# Exploring a minibinder for the LexA DNA-binding domain

The target is a protein containing a LexA repressor DNA-binding domain, and the sequence used here may cover only that domain.

Target sequence: MTKALLLTKKQLKVYDFINSHIDKERVPPTVREIAAHYKSVHSNVWRILRSLESSGYIKIHPAKPRGIEVLK

The starting design is an 81-residue minibinder: LSEAELKALLRAERRRQRRAMGRAHIRKVADFIRKNAGTLSARELARKIDLMTNEFEYKLLKLDEKFANLRGEDPSAADDQ

Backbone model:
């Protein structure tokens, strides 16, 4: 588990932002909202989200509005 | 073919497929606007287009992962900046 928990600082920050957004707004953020928050391009945000998905922290539902689902 | 030449061909094919997907996305959005601008509000049009764009961007990401795997590289690494 320890190596599986070695998210980069960027990955951890984005995961924390997603959880905070759900807590505050009662819905997950969009990719656009994440990108705006970090002043980052969409492609960089997508790479981070896929890393979180492949590590089992989230599931991405690309056809659903606000389709980020937190699994952990 | 050398490993370097094969990787270069795979990068070129990836770029070609990304461009094709981009053109298809633009046509899909334009068609959606043409069909719906008279009946949907600006807010609803924007919401639907954003969803279409998210799905397109996810498909581009999956394409990039596919070609990184074909090159024997970590899909999470940015290699076409």
């Amino acid at each position: 588990m320890t190596k599986a928990l070695l998210l980069t600082k960027k990955q951890l920050k984005v995961y924390d932002f997603i959880n905070s957004h759900i807590d505050k707004e009662r819905v997950p953020p969009t990719v656009r909202e994440i990108a705006a928050h970090y002043k980052s391009v969409h492609s960089n945000v997508w790479r981070i989200l896929r890393s979180l998905e492949s590590s089992g922290y989230i599931k991405i539902h690309p056809a659903k509005p606000r389709g980020i689902e937190v699994l952990k | 073919l050398s490993e370097a030449e094969l990787k270069a061909l795979l990068r070129a094919e990836r770029r070609r497929q990304r461009r094709a997907m981009g053109r298809a996305h633009i046509r899909k959005v334009a068609d959606f606007i043409r069909k719906n601008a008279g009946t949907l509000s600006a807010r609803e049009l924007a919401r639907k287009i954003d969803l279409m764009t998210n799905e397109f961007e996810y498909k581009l990401l999956k394409l990039d992962e596919k070609f990184a795997n074909l090159r024997g590289e970590d899909p999470s690494a940015a290699d076409d900046q």

The site on the target is largely helical. Trp46 offers a broad aromatic surface, with His42 and the positively charged Arg32, Arg47 and Arg50 around it. Alongside lie Ile60, on a strand, and a loop stretch from Pro62 to Pro65. The binder meets this surface with its second helix.

Each mutant is made from the running best and compared with it. All structures and effects on binding are computed predictions, not measurements.

## His25Phe

Q: If His25Phe were adopted, would it be worth keeping for binding purposes?

A: Not especially; predicted binding barely changes. Position 25 lies in the binder's first helix, where neither histidine nor phenylalanine makes a lasting contact with the target. The starting design remains the running best.

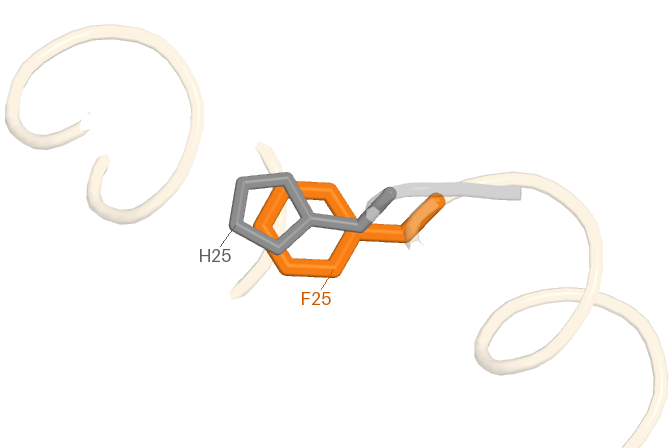
His25Phe, with the old side chain in gray and the new one in orange; target residues, blue in other close-ups, are too distant to appear. Here and below, any dashes link polar atoms that lie close in one sampled model; the discussion ignores those that don't recur across predictions.

## Ala20Leu

Q: What is the expected affinity change for the Ala20Leu mutant?

A: None to speak of. Leucine adds hydrophobic bulk to the first helix, but like alanine it finds no consistent partner on the target. The mutation is dropped.

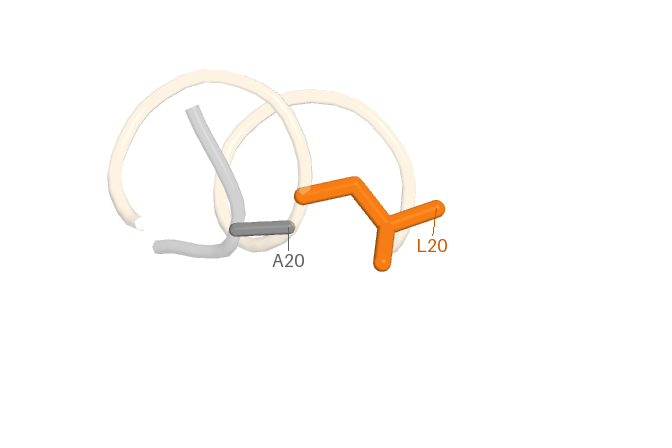
Ala20Leu, with no target residue near enough to show.

## Asn54Trp

Q: Is the Asn54Trp mutant predicted to bind less well than the running best?

A: Yes, much weaker binding is predicted. Asn54, in the binder's second helix, rests against the target's Trp46. With tryptophan there, the binder can no longer be placed reliably, perhaps because the rigid double ring fits poorly. Asn54 stays.

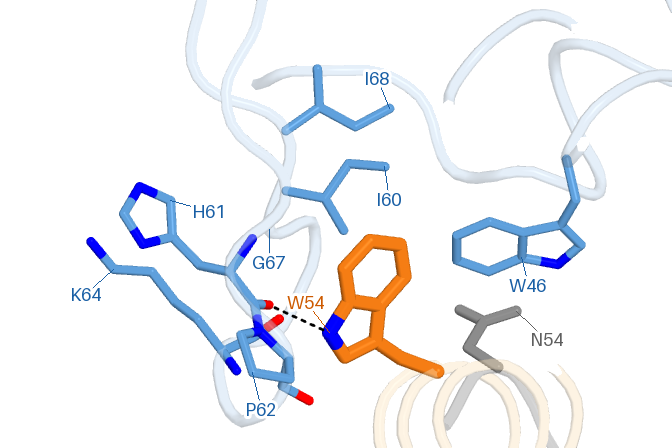
Asn54Trp among target residues including Trp46, Ile60, His61 and Pro62.

## Ser76Asp

Q: Does Ser76Asp strengthen the binder's predicted hold on the target?

A: No, modelled binding stays roughly where it was. Ser76, in a loop near the binder's end, only grazes the target's Arg47 and Ser51. Aspartate could in principle pair with arginine, but its contacts are just as faint, and serine is retained.

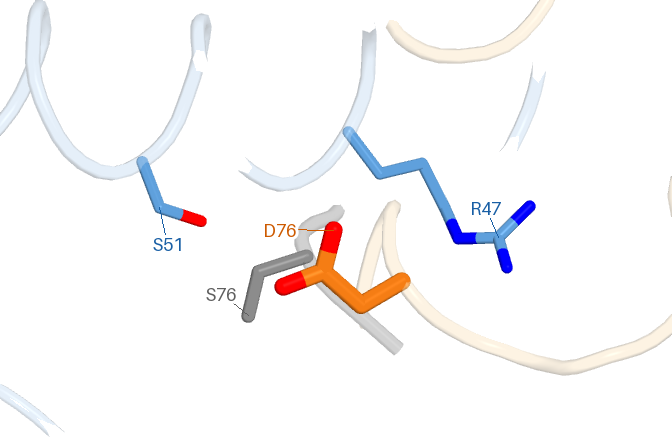
Ser76Asp near the target's Arg47 and Ser51.

## Tyr58Phe

Q: Does Tyr58Phe weaken or strengthen modelled binding?

A: Neither; predicted binding is steady. At this second-helix position, both rings lie against the target's Trp46, Ile60 and Pro62, and in the mutant the binder's Glu55 also settles against target Ala63. Phenylalanine lacks only the hydroxyl, so the ring seems to do most of the work in this design. Tyr58 stays.

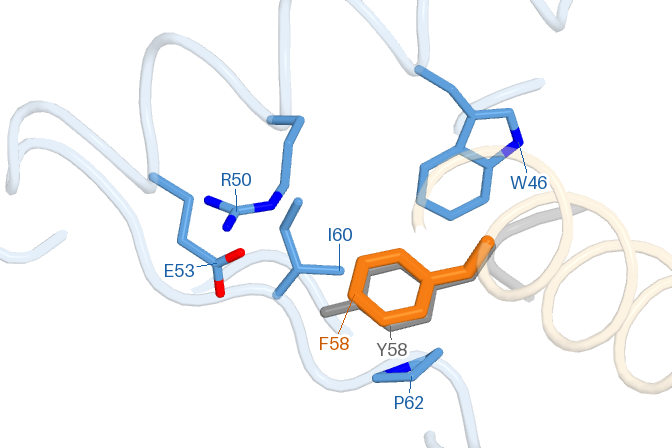
Tyr58Phe with the target's Trp46, Arg50, Glu53, Ile60 and Pro62.

## Asp50Asn

Q: If Asp50Asn were made, would the predicted result be a stronger or weaker binder?

A: Neither; it is predicted to be comparable. Asp50, in the second helix, forms a salt bridge with the target's Arg32. Neutral asparagine merely brushes that arginine, and the binder's Leu51 loses contact with target Ala63. The bridge apparently contributes little, though the running best keeps it.

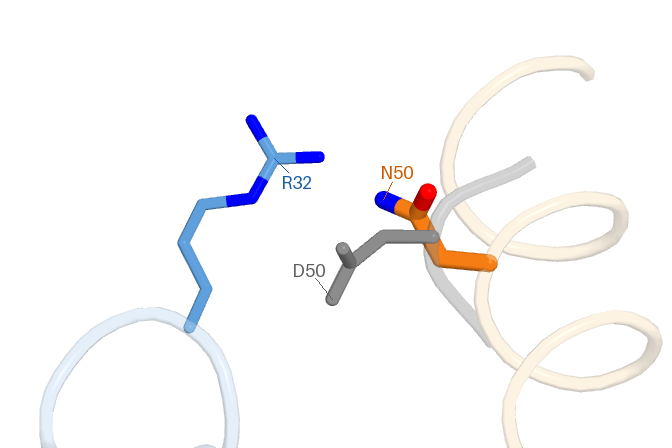
Asp50Asn beside the target's Arg32.

## Asn54Tyr

Q: Would Asn54Tyr be worth keeping for the sake of binding?

A: Not especially; computed binding hardly moves. Tyrosine keeps asparagine's contact with the target's Trp46, reaches Val31, His61 and Pro62, and hydrogen bonds to the His61 backbone. Elsewhere, binder Glu55 gains contact with target Ala63, while binder Leu61 loses its packing against target Trp46 and Arg47. The gains and losses may cancel, and the mutation is not kept.

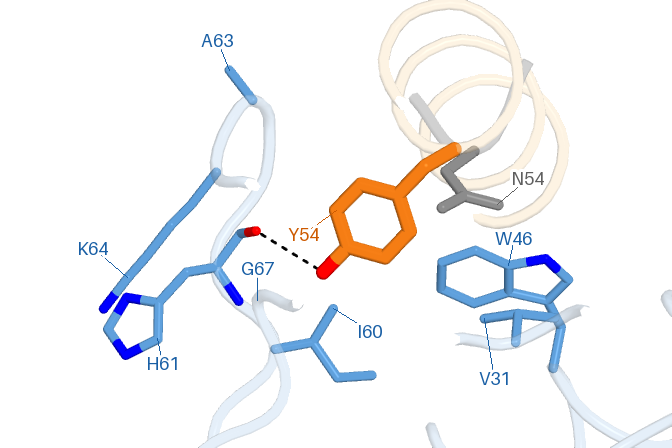
Asn54Tyr among target residues including Val31, Trp46 and His61.

## Asn54Arg

Q: What affinity change is expected for the Asn54Arg mutant?

A: A large decrease. Where asparagine sits against the target's Trp46, arginine leaves no dependable bound arrangement. Since tyrosine is tolerated, size alone is an unlikely cause; a positive charge near the target's Arg32 may be the trouble. Asn54 stays.

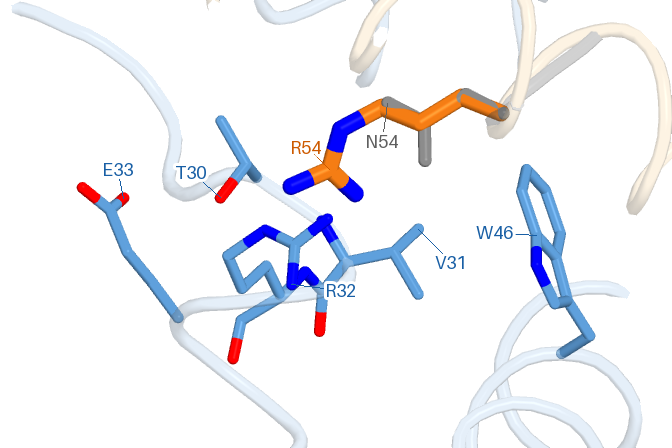
Asn54Arg laid onto the earlier design's pose, near the target's Val31, Arg32, Glu33 and Trp46.

## Glu55Tyr

Q: Is the Glu55Tyr mutant expected to bind less well than the running best?

A: No, comparable binding is expected. Glu55, in the second helix, skims the target's Pro62 and Ala63. Tyrosine lies more fully against both, as suits a ring beside small nonpolar side chains, but binder Leu51 loses contact with Ala63. This looks like an even trade, and the starting design remains the running best.

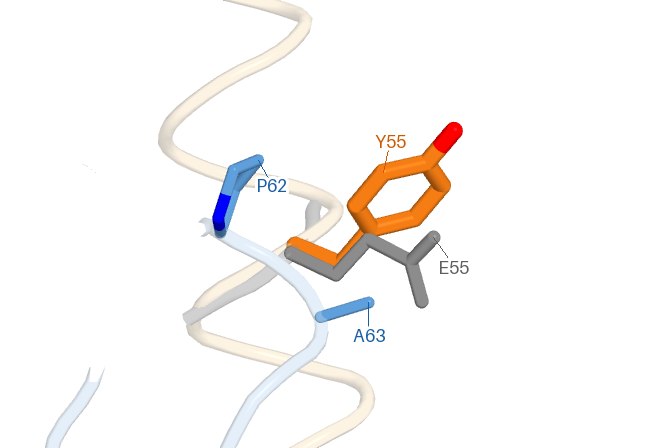
Glu55Tyr beside the target's Pro62 and Ala63.

## Pro75Phe

Q: Is Pro75Phe expected to strengthen how the binder holds onto the target?

A: Yes, it strengthens predicted binding. Pro75, in the binder's terminal loop, has no stable contact with the target, whereas phenylalanine leans on the target's Arg47. Aromatic rings pair well with arginine's long chain and flat charged end. That gain plausibly outweighs the packing lost between binder Leu51 and target Ala63, and between binder Glu65 and target Arg50, whose salt bridge survives. This mutant becomes the running best.

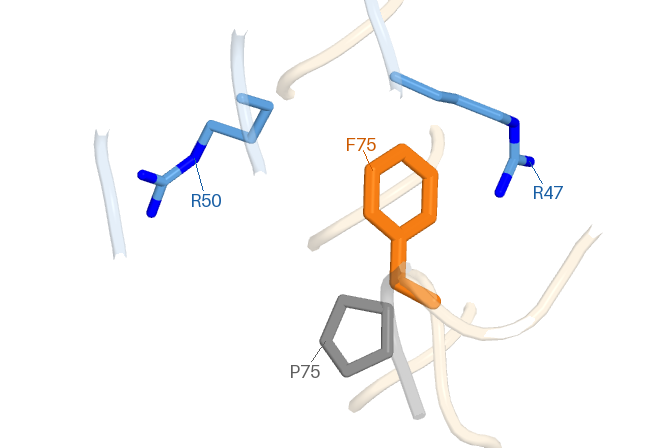
Pro75Phe with the target's Arg47 and Arg50.

## Ala78Asp

Q: Does Ala78Asp weaken or strengthen predicted binding to the target?

A: Neither; modelled binding holds steady. In the same binder loop, alanine lightly touches the target's Arg47, while aspartate lightly touches Lys10 instead. The opposite charges form no salt bridge, which may be why little changes. Ala78 stays.

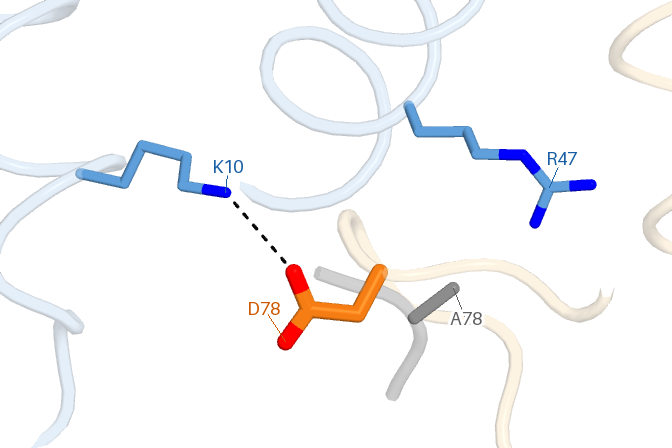
Ala78Asp near the target's Lys10 and Arg47.

## Glu65Tyr

Q: If Glu65Tyr were made, would the expected result be a stronger or weaker binder?

A: Much weaker, by prediction. Glu65, in the second helix, forms a salt bridge with the target's Arg50. Tyrosine removes the charge and adds bulk, and no convincing complex emerges. Either change could be responsible, and the mutation is rejected.

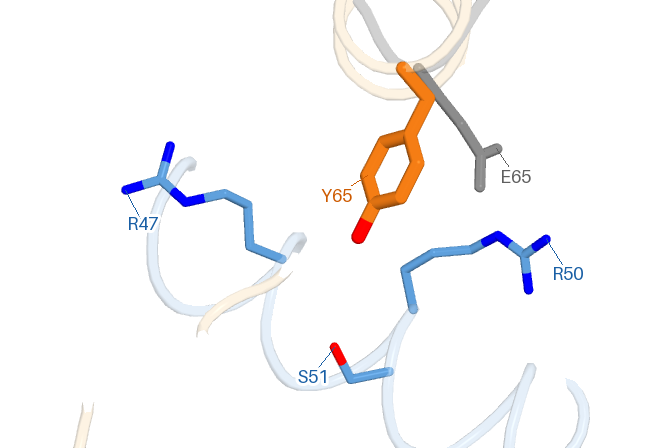
Glu65Tyr with the target's Arg47, Arg50 and Ser51.

## Glu65Ser

Q: If Glu65Ser were adopted, would it be worth keeping?

A: No, predicted binding declines sharply. Small, neutral serine cannot replace the salt bridge to the target's Arg50, and the binder's placement becomes uncertain. Since small and large replacements both fare badly, losing the bridge is a likelier explanation than crowding.

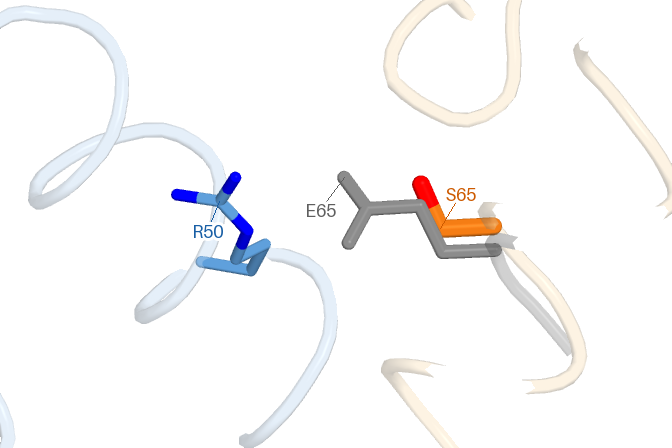
Glu65Ser beside the target's Arg50.

## Glu57Gly

Q: What is the expected affinity change for the Glu57Gly mutant?

A: A steep decrease. Glu57, in the second helix, nestles against the target's His42 and Trp46 and hydrogen bonds to both. With glycine, no well-defined binding mode is found. Losing those contacts is a likely cause, although glycine's flexibility may also unsettle the helix. Glu57 stays.

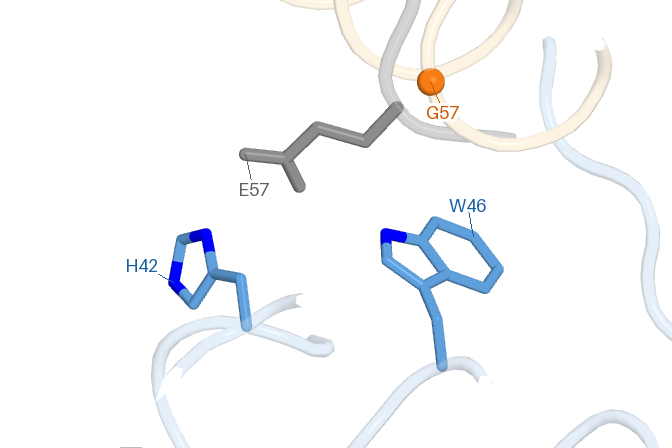
Glu57Gly with the target's His42 and Trp46.

## Glu65Asp

Q: Would the Glu65Asp mutant be expected to bind less well than the running best?

A: Yes, far weaker binding is expected. Aspartate keeps the negative charge that glutamate offers the target's Arg50, yet the binder again lacks a trustworthy position. Aspartate is one carbon shorter, which suggests that the salt bridge depends on reach as well as charge. Glu65 stays.

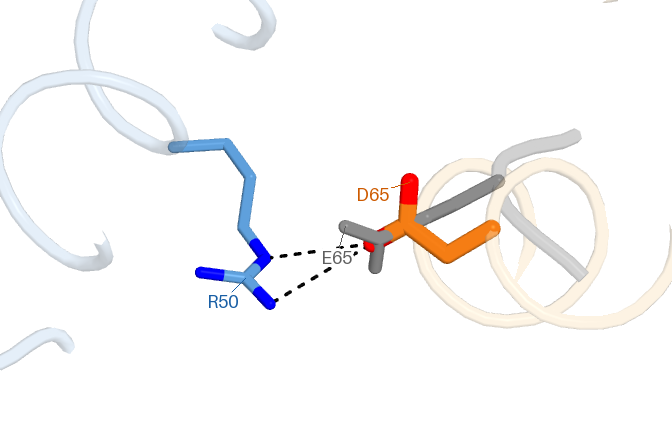
Glu65Asp beside the target's Arg50.

## Leu61Val

Q: Does Leu61Val strengthen the binder's modelled grip on the target?

A: Yes, predicted binding is much stronger. Leu61, in the second helix, presses against the target's Trp46, Arg47 and Arg50. The shorter valine keeps Trp46 and Arg50 but gives up Arg47. Around it, binder Tyr58 gains a hydrogen bond to target Glu53, and binder Lys62 and Glu65 now pack against target Arg50. A smaller side chain may let the helix seat more snugly, bringing its neighbors into play. This mutant becomes the running best.

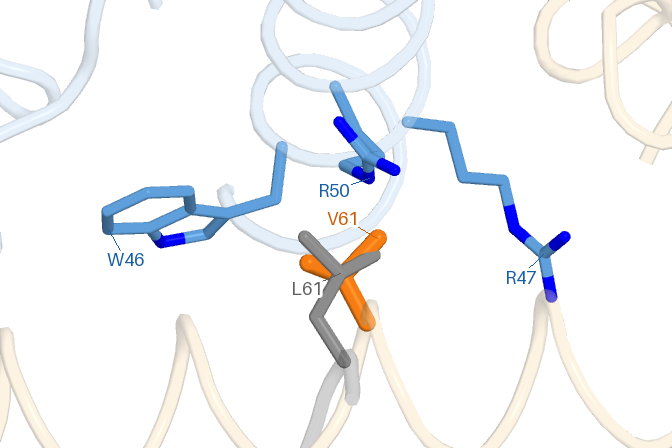
Leu61Val with the target's Trp46, Arg47 and Arg50.

## The final design

The overall best carries Pro75Phe and Leu61Val. It is predicted to bind far better than the starting design, and its interface is modelled with confidence.

Final sequence: LSEAELKALLRAERRRQRRAMGRAHIRKVADFIRKNAGTLSARELARKIDLMTNEFEYKLVKLDEKFANLRGEDFSAADDQ

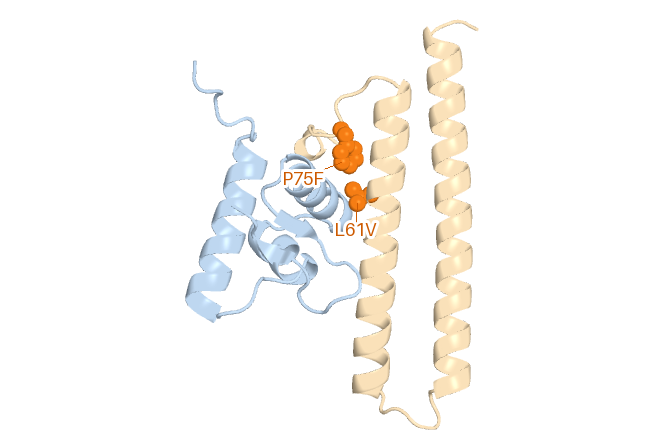
The final complex, with the target in pale blue, the binder in pale orange and the side chains from Leu61Val and Pro75Phe as orange spheres.

## What this target wants from a binder

The predictions favor a helix that covers the target's Trp46, anchored by glutamates on either side. Binder Glu57 hydrogen bonds to target His42 and Trp46, while binder Glu65 forms a salt bridge with target Arg50. Between them, binder position 58 does about equally well with either aromatic ring tried, though that comparison predates the Tyr58 hydrogen bond. Position 61 favors compact valine over leucine. Beyond the helix, the predictions favor phenylalanine at binder position 75, which in the final design lies against target Arg47 and Arg50.

They argue against glycine at binder position 57, against tyrosine, serine or even aspartate at 65, and against tryptophan or arginine at 54, where asparagine and tyrosine both serve. Mutations at 20 and 25, away from the target, and added negative charges at 76 and 78 make little predicted difference, as do neutralizing Asp50 and adding a ring at 55. On this surface, the computed gains appear to depend more on how well side chains fit together than on simply adding bulk or charge.